Engineer: The target is the MpsC domain-containing protein of a Na+-translocating membrane potential-generating system from Paenibacillus, possibly just one domain of it. The starting design is an 82-residue minibinder.

Target: MEIRQLEKNLAMESARIGKKVIGRGPTECRVRIIDSMIVIRCRLEMTQLEKLMYKHLEISNVTHAMIEDYKKILLPMISVTLASIHSDLEVTDSYLKLNTEGGFSVFILNMNMDIEKLIAQERVTGSKSVTRT

Starting binder: MKDVMRETIRILKSDDFQATPQAYILMKHYLKEVRKALAEADEPDEEAERLLRELERLFREIKREVERQEREDDGRRGRRRR

The predicted pose of the binder on its target:
């Protein structure tokens, strides 16, 4: 599998995940893989509830706790797709930013392995994912 | 505070509202702040307490629906688990 195809697959999964989490799909998701880092950027439209709650809940402690709750939902969902790449892939750190004024989100995943090297090694050795297809 | 509570109830009862994981997260954090504010109030506010009881009821419905959705999704993906 080519790295650019993996980026496209992750973008499609990110859009699917976004639709489940917010009830409507993001209008655009883009993914970039750089060594061991995955950058996911999605365009979002806010609901009436989101507009009301974000206006009301704009304090740093509440915002941090909300981001952590979002990550608790998002990480298991994206991990299914990550496991199909390689069973040893693990997220070591993550960052989520919701830019409500700009209408986009950024989710950054730091992986335990260099994904570009992992993909190149699988092509040379003919290695299969440990998850049976 | 009561105006925001009333508007929130209106939104949660509207036909356009979807009980999603995001709605659950937003309401969880909003209600934590409302509960804190009422607990710290110098005097009881019976209308605010009534609005909170209605919001808590709606929140439990949202939580229940989100949990149902997650079970449904796991069932579909789990059919091919190895």
């Amino acid at each position: 599998m080519e790295i650019r195809q993996l980026e496209k697959n992750l973008a499609m999964e990110s859009a699917r995940i976004g639709k489940k989490v917010i009830g409507r799909g993001p209008t655009e998701c883009r993914v970039r893989i750089i060594d061991s880092m995955i950058v996911i950027r999605c365009r979002l439209e806010m609901t009436q509830l989101e507009k009301l709650m974000y206006k009301h809940l704009e304090i740093s402690n509440v915002t941090h706790a909300m981001i952590e709750d979002y990550k608790k939902i998002l990480l298991p969902m994206i991990s299914v797709t990550l496991a199909s790449i390689h069973s040893d892939l693990e997220v070591t750190d993550s960052y989520l930013k919701l830019n409500t004024e700009g209408g986009f989100s950024v989710f950054i995943l730091n992986m335990n392995m260099d994904i570009e090297k992992l993909i190149a090694q699988e092509r040379v050795t003919g290695s299969k994912s440990v998850t049976r297809t | 505070m009561k105006d925001v509570m009333r508007e929130t109830i209106r939104i949660l009862k509207s036909d356009d509202f979807q009980a999603t994981p995001q709605a659950y997260i937003l309401m969880k954090h909003y209600l934590k702040e409302v509960r804190k504010a009422l607990a710290e109030a110098d005097e009881p506010d019976e209308e605010a307490e009534r609005l909170l009881r209605e919001l808590e009821r709606l929140f439990r419905e949202i939580k229940r629906e989100v949990e149902r959705q997650e079970r449904e999704d796991d069932g579909r993906r789990g059919r091919r688990r190895r």

How does it sit?

Analyst: The binder's second helix makes most of the contacts, running from target Val21 and Ile22 across Met53, Met66 and Tyr70. Its first helix rests against target Leu49 and Leu52, and its third offers Asp73 for a salt bridge with target Lys20. These structures, and every effect on binding, are computed predictions rather than measurements.

Engineer: The first step swaps two binder residues, K32A and E70A. Neither Lys32 nor Glu70 has a steady partner on the target. How does binding shift, if at all?

Analyst: It isn't predicted to shift. The alanines make no steady contact either, which probably explains it. The starting design remains the current lead.

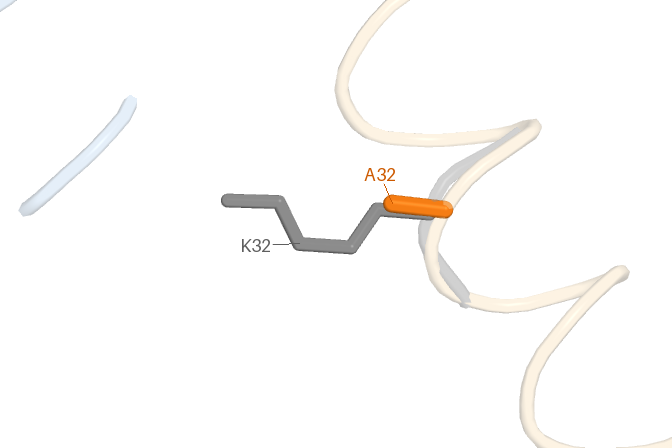
K32A, with no target residue close enough to draw; close-ups show the old side chain in gray, the new in orange and target residues in blue. Only one of the repeated predictions is pictured each time, with dashes for its possible hydrogen bonds; the description keeps to bonds found in a majority of the models.

Engineer: Next come T8V and Q18S. Thr8 grazes target Leu49, Leu52 and Met53, while Gln18 lies against target Gly23 and hydrogen-bonds to its backbone. Do they strengthen or weaken binding?

Analyst: Neither; predicted binding stays about the same, so they are dropped. Val8 settles against target Leu52, Ser18 has no steady partner, and binder Gln22 loses its hydrogen bond to target Tyr70. Gains and losses may cancel, or all be minor.

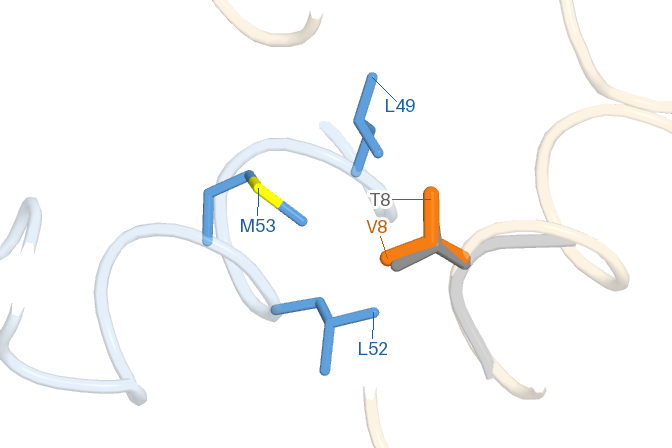
T8V beside target Leu49, Leu52 and Met53.

Engineer: Tyr30 rests on target Met53 and His56. True or false: Y30F would outperform the current lead.

Analyst: False, the two are predicted to tie, and tyrosine stays. Phe30 keeps both contacts, suggesting that the ring does the work and the hydroxyl adds little.

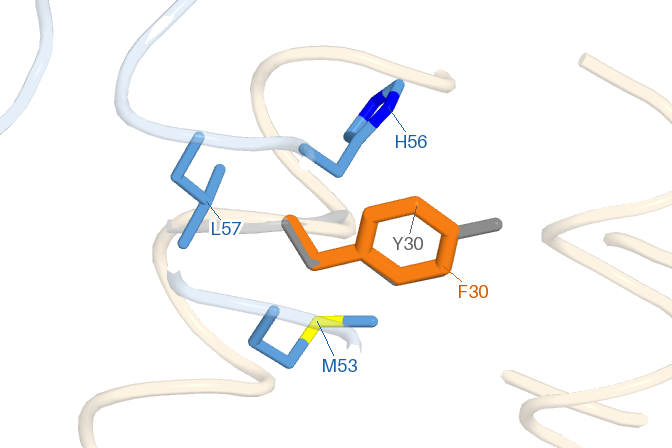
Y30F with target Met53, His56 and Leu57.

Engineer: Take V4T with H29Y. Val4 touches target Leu52; His29 touches target Ala65 and Met66 and hydrogen-bonds to Asp69. How does this variant compare?

Analyst: It closely matches the current lead in predicted affinity and isn't kept. Thr4 still meets target Leu52. Tyr29 keeps histidine's partners, adds target Leu57 and Val62, and bonds to the Ala65 backbone. Binder Glu33 loses target Val62, though, so the larger ring may partly just displace a neighbor.

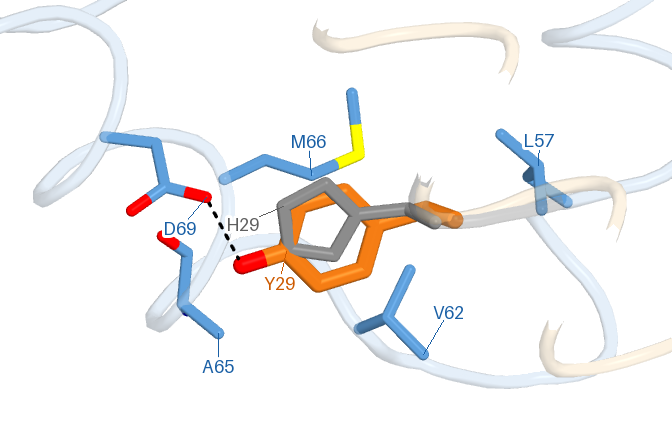
H29Y among target Leu57, Val62, Ala65, Met66 and Asp69.

Engineer: What verdict would you give Q18G with I25L? Gln18 has its bond to target Gly23, and Ile25 nestles against target Asp69, Tyr70 and Ile73.

Analyst: Neutral; predicted binding is flat and the current lead stands. Leu25 covers the same residues, as a similar hydrophobic side chain might. Gly18 gives up the target contact, again without evident cost, so that bond looks dispensable.

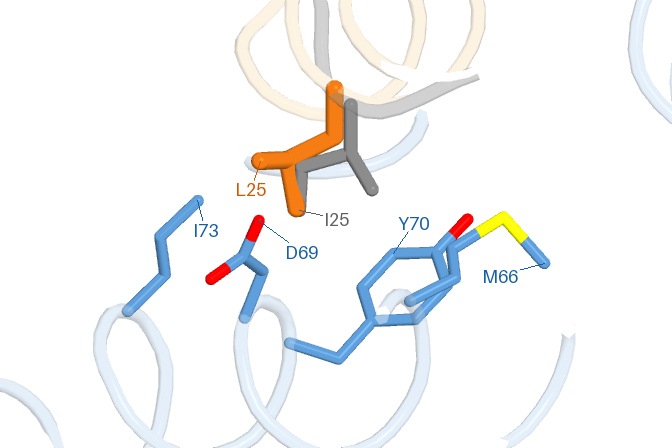
I25L facing target Met66, Asp69, Tyr70 and Ile73.

Engineer: Gln22 shares a backbone hydrogen bond with target Val21, presses on Val21, Ile22, Glu50 and Tyr70, and hydrogen-bonds to the last two. Is Q22S worth pursuing?

Analyst: Yes, it is predicted to bind better and becomes the current lead. Ser22 keeps all those hydrogen bonds without pressing against target Glu50, and binder Arg10 gains a bond to target Gln48. A short hydroxyl side chain plausibly satisfies the same partners with less crowding and less flexibility to lose.

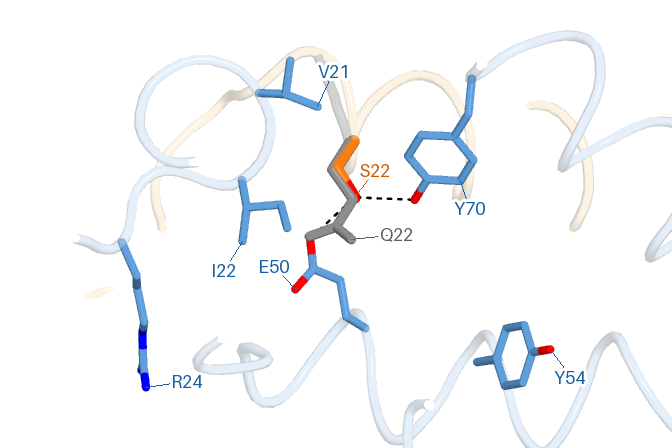
Q22S near target Val21, Ile22, Glu50 and Tyr70.

Engineer: Now S22N with H29Y. Ser22 bonds to target Val21, Glu50 and Tyr70, and His29 now touches target Leu57 as well as Ala65, Met66 and Asp69. Which way does binding move?

Analyst: Downward, in the prediction, so both are discarded. Asn22 retains the hydrogen bonds but leaves target Ile22 and leans on Glu50. Tyr29 trades target Leu57 for Val62 and adds the Ala65 backbone bond. Since tyrosine appeared in an earlier tie, I suspect asparagine, though this pair can't settle it.

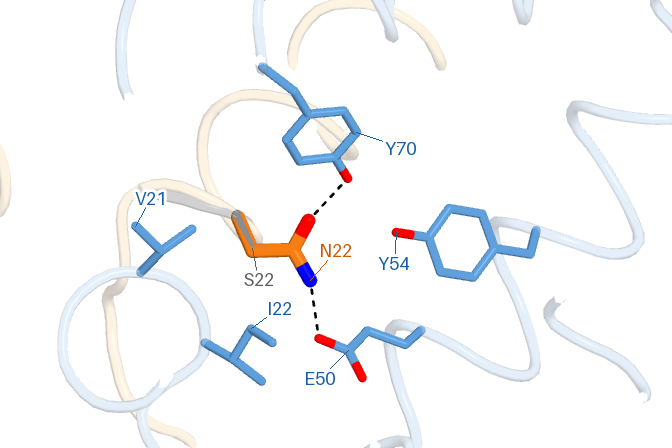
S22N with target Val21, Ile22, Glu50, Tyr54 and Tyr70.

Engineer: Consider T8F with S22F. Thr8 now sits against target Met53, and Ser22 links target Glu50 and Tyr70. Stronger or weaker?

Analyst: Predicted to be weaker, and not carried forward. Phe8 spreads over target Leu49, Leu52 and Met53, and Phe22 reaches target Leu74. But a phenyl ring cannot replace serine's bonds to Glu50 and Tyr70, and binder Met27 loses target Leu49. Lost polar pairing or added bulk could be responsible.

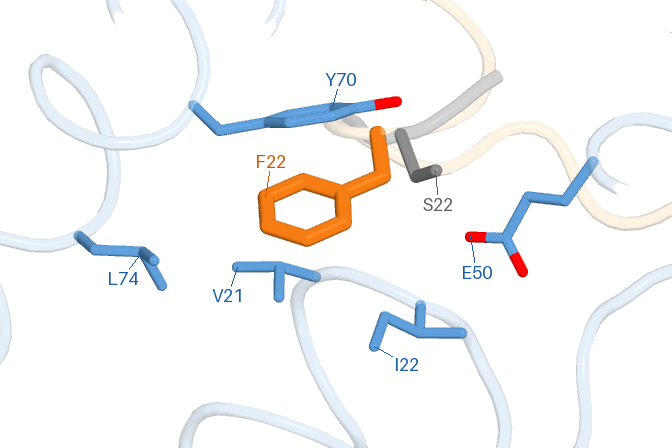
S22F with target Val21, Ile22, Glu50, Tyr70 and Leu74.

Engineer: S22D and H29F replace the serine bonded to target Glu50 and Tyr70 and the histidine bonded to target Asp69. True or false: this beats the current lead.

Analyst: False; it's a predicted tie, so nothing changes. Asp22 keeps target Ile22 and the Tyr70 bond but puts a negative charge beside Glu50. Phe29 lies across target Val62, Ala65, Met66 and Asp69 with no hydrogen bond. Nonpolar packing there might offset the repulsion, or both swaps may simply be tolerated.

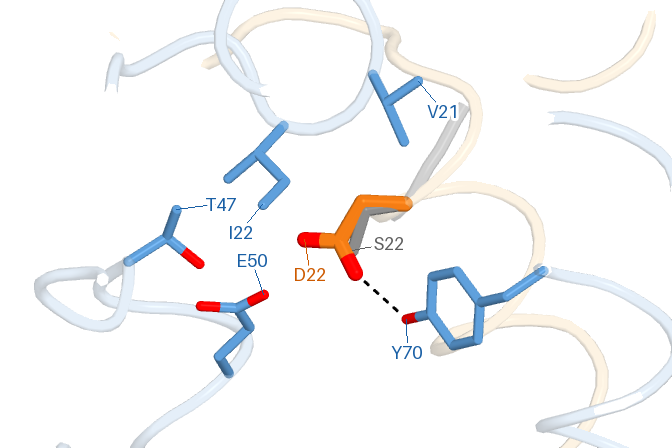
S22D next to target Val21, Ile22, Thr47, Glu50 and Tyr70.

Engineer: How does D16E with H29L compare? Asp16, in a loop, only brushes target Arg24 and Gln48. His29 has target Leu57, Ala65 and Met66, plus its Asp69 bond.

Analyst: It outperforms the current lead in predicted affinity and takes its place, with Ser22 retained. Glu16, one carbon longer, hydrogen-bonds to target Gln48. Leu29 gives up target Asp69 and fits against Leu57, Val62, Ala65 and Met66, a nonpolar patch that should suit it. Either swap or both may deserve the credit.

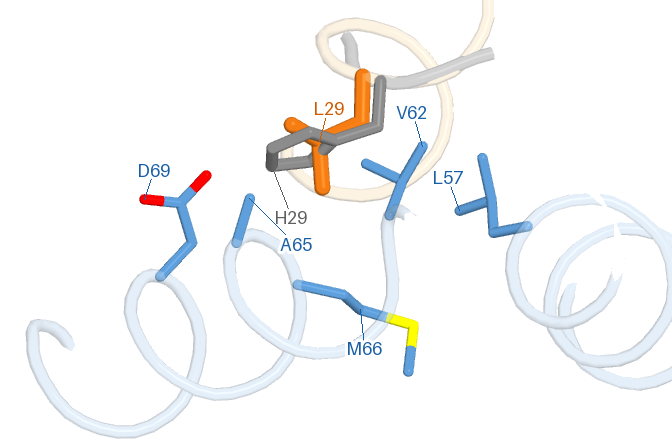
H29L among target Leu57, Val62, Ala65, Met66 and Asp69.

Engineer: Your verdict on L26H with E33S? Leu26 lies among target Glu50, Met53, Tyr54 and Met66, and Glu33 touches target Val62.

Analyst: Unfavorable; predicted binding goes down and the pair is dropped. His26 bonds to target Tyr70 but leaves Tyr54, and a polar ring may sit poorly between methionines. Ser33 only skims target Ser60, and binder Glu16 loses target Gln48, so the blame can't be pinned on one change.

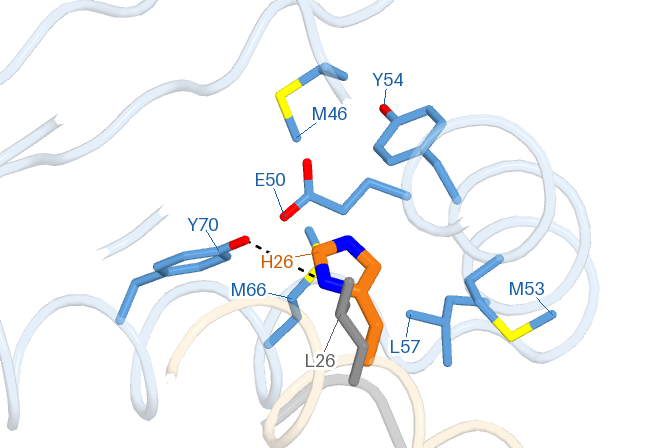
L26H surrounded by target Glu50, Met53, Tyr54, Leu57, Met66 and Tyr70.

Engineer: Arg77 started near the like charge of target Lys20, but has no steady contact in the current lead. Is R77G worth pursuing?

Analyst: Not for binding, which is predicted to be unchanged, so arginine stays. Gly77 makes no steady contact either, and there was probably little repulsion left to relieve.

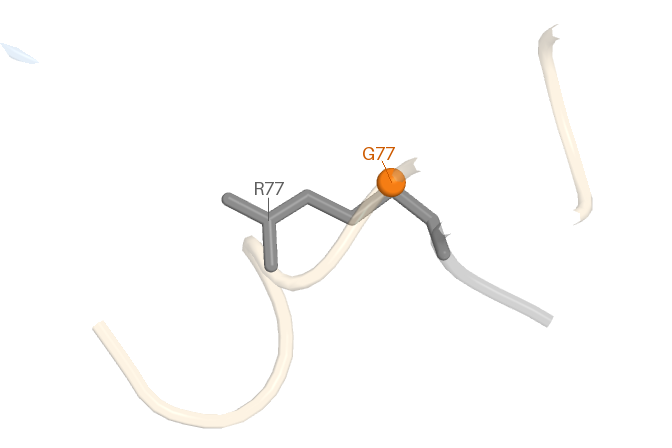
R77G, with the old binder laid onto the new pose and no target residue near enough to draw.

Engineer: Ala23 makes only glancing contact with target Leu49 and Glu50. How does binding shift with A23V?

Analyst: It is predicted to shift downward, so alanine is kept. Val23 does engage target Leu49, but binder Leu12 loses that residue, Ile11 loses target Leu52, and Glu16 loses target Gln48. The branched side chain seems to act as a wedge, nudging the first helix and loop out of position.

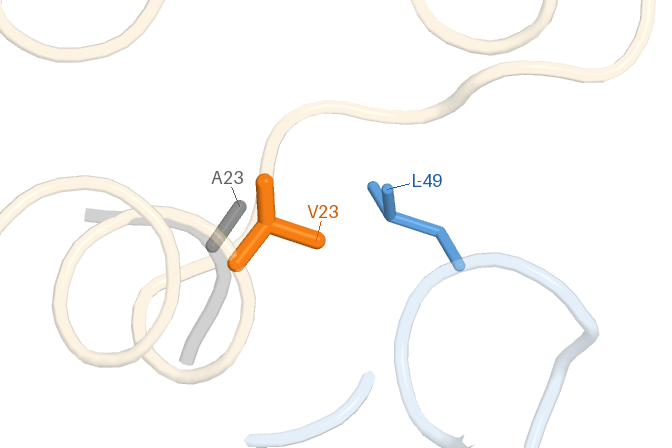
A23V against target Leu49.

Engineer: Then V4E with F17W. Val4 rests on target Leu52 and His56, while Phe17 hardly reaches target Leu49. Do they strengthen or weaken binding?

Analyst: They are predicted to weaken it greatly and are set aside. Glu4 keeps both partners and adds a bond to target His56, while Trp17 stays marginal. Binder Ile11 and Glu16 again lose target Leu52 and Gln48. Charge beside a leucine or extra loop bulk could hurt, but the contacts don't explain so large a fall.

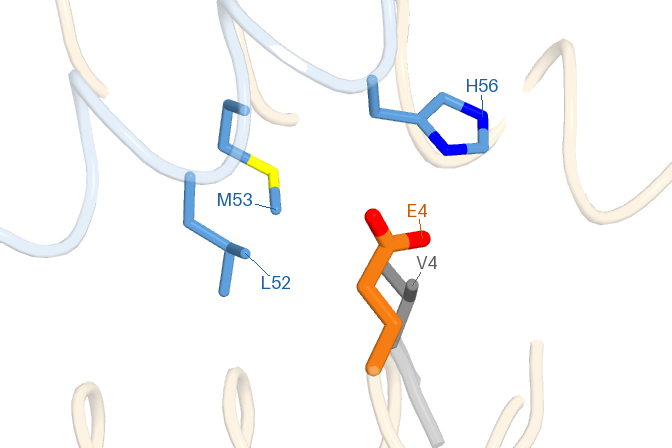
V4E near target Leu52, Met53 and His56.

Engineer: L26F alone replaces the leucine among target Glu50, Met53, Tyr54 and Met66. True or false: it would outperform the current lead.

Analyst: False, it is predicted to underperform by a wide margin, and leucine stays. Phe26 keeps the other partners but loses target Tyr54, as histidine did, and binder Glu16 loses its bond. I infer that shape matters here, with leucine fitting where a flat, rigid ring doesn't.

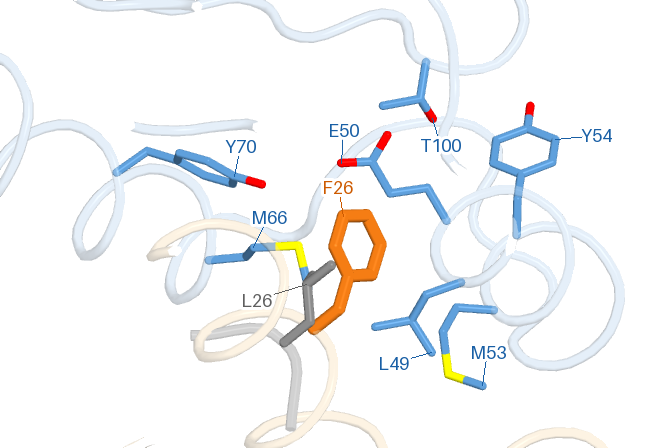
L26F with target Leu49, Glu50, Met53, Tyr54, Met66 and Tyr70.

Engineer: How does E7P with S22K compare? Glu7 lies against target Leu52, and Ser22 holds its bonds to target Glu50 and Tyr70.

Analyst: It falls far short of the current lead in predicted affinity and is discarded. Lys22 forms a salt bridge with target Glu50 and bonds to Tyr54, but loses the Tyr70 bond. Pro7 scarcely meets target Leu52. Proline lacks the backbone NH a helix needs, and lysine may crowd its site, so either could be at fault.

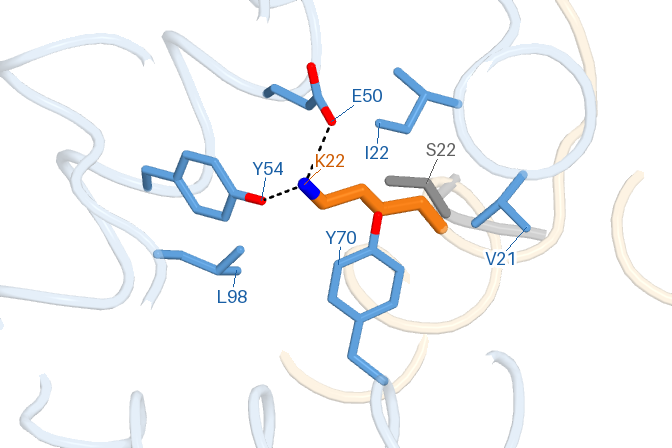
S22K with target Val21, Ile22, Glu50, Tyr54 and Tyr70.

Engineer: What verdict for S22N by itself? Besides its hydrogen bonds, Ser22 sits snugly against target Val21, Ile22 and Tyr70.

Analyst: Strongly unfavorable; predicted binding drops sharply, so serine remains. Asn22 keeps the bonds and adds one to target Tyr54, yet again trades Ile22 for Glu50. Size alone is a doubtful explanation, since the similarly sized aspartate appeared in a tie. Exact placement may matter, but the contacts leave the scale of the loss unexplained.

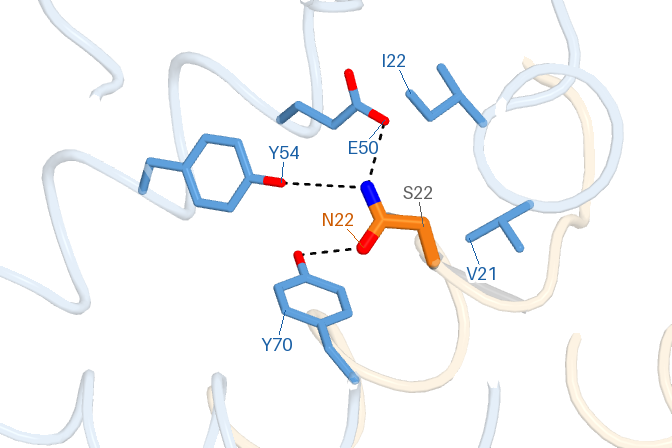
S22N amid target Val21, Ile22, Glu50, Tyr54 and Tyr70.

Engineer: Is F17L with E33K worth pursuing? Phe17 just grazes target Leu49, and Glu33 rests on target Val62.

Analyst: No, it is predicted to bind far worse, and the current lead holds. Leu17 stays peripheral, while Lys33 leaves target Val62 to bond with the His56 backbone. At the helix's other end, binder Thr20 loses its bond to target Val21 and Ser22 its bond to target Tyr70. The helix may have shifted, through either swap.

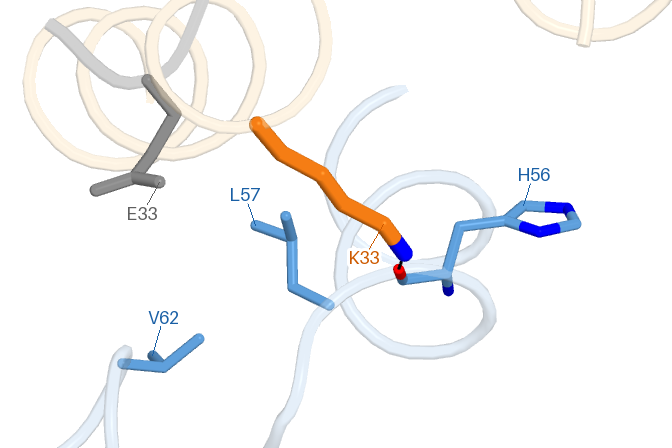
E33K near target His56, Leu57 and Val62.

Engineer: M1S comes with I11R. Met1 has no steady partner, whereas Ile11 covers target Gln48, Leu49 and Leu52. How does binding shift?

Analyst: The predicted shift is downward, so neither is kept. Ser1 has no steady partner either. Arg11 loses target Leu52, while binder Met27 loses target Leu49 and Glu16 loses target Gln48. Placing a charge on this leucine patch is the likelier cause, though it isn't isolated.

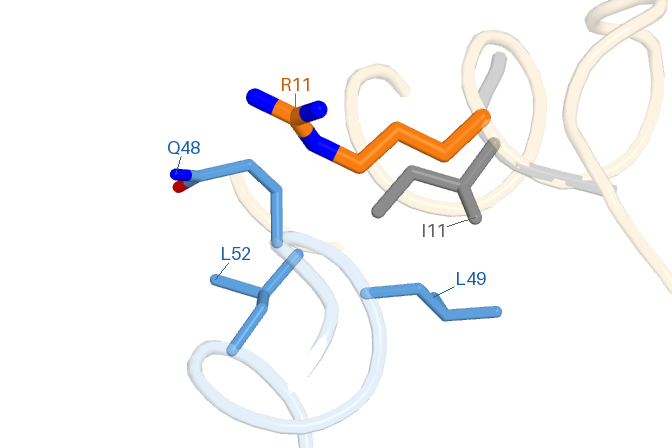
I11R beside target Gln48, Leu49 and Leu52.

Engineer: Which design comes out best overall?

Analyst: The one carrying Q22S, D16E and H29L, which is predicted to bind far better than the start.

Final binder: MKDVMRETIRILKSDEFQATPSAYILMKLYLKEVRKALAEADEPDEEAERLLRELERLFREIKREVERQEREDDGRRGRRRR

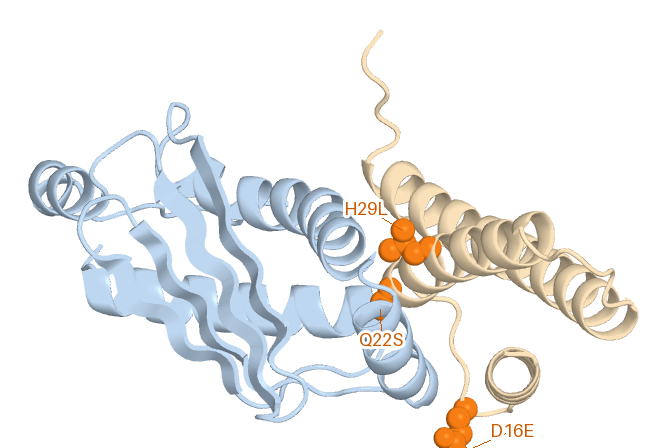
The whole final complex, with the target pale blue, the binder pale orange and side chains that differ from the start as orange spheres.

Engineer: So what does this target want from a binder?

Analyst: The predictions favor a closely fitted second helix. At one end, binder Thr20 and Ser22 bond to the backbone of target Val21, with serine's small hydroxyl pairing with target Glu50 and Tyr70. Further along, they favor aliphatic side chains: isoleucine or leucine at binder position 25, leucine at 26 and, with less certainty, leucine at 29, together covering the surface around target Met53, Met66 and Tyr70. Tyrosine or phenylalanine serves at 30.

Around that core, the favored design keeps binder Ala23 small and Ile11 and Leu12 nonpolar against target Leu49. Binder Glu16 reaches target Gln48, Glu33 rests on target Val62, and Lys28 and Asp73 form salt bridges with target Asp69 and Lys20. Binder positions 18, 32, 70 and 77 appear to matter little.

The predictions argue most clearly against asparagine at 22, valine at 23 and phenylalanine at 26. Paired swaps also cast doubt on bulky residues at 22, histidine at 26, lysine at 33, larger or smaller replacements for Phe17, and proline or new charges on the first helix's contact face. Extra hydrogen bonds often accompany weaker predicted binding here, so preserving the fit appears to count for more than adding contacts.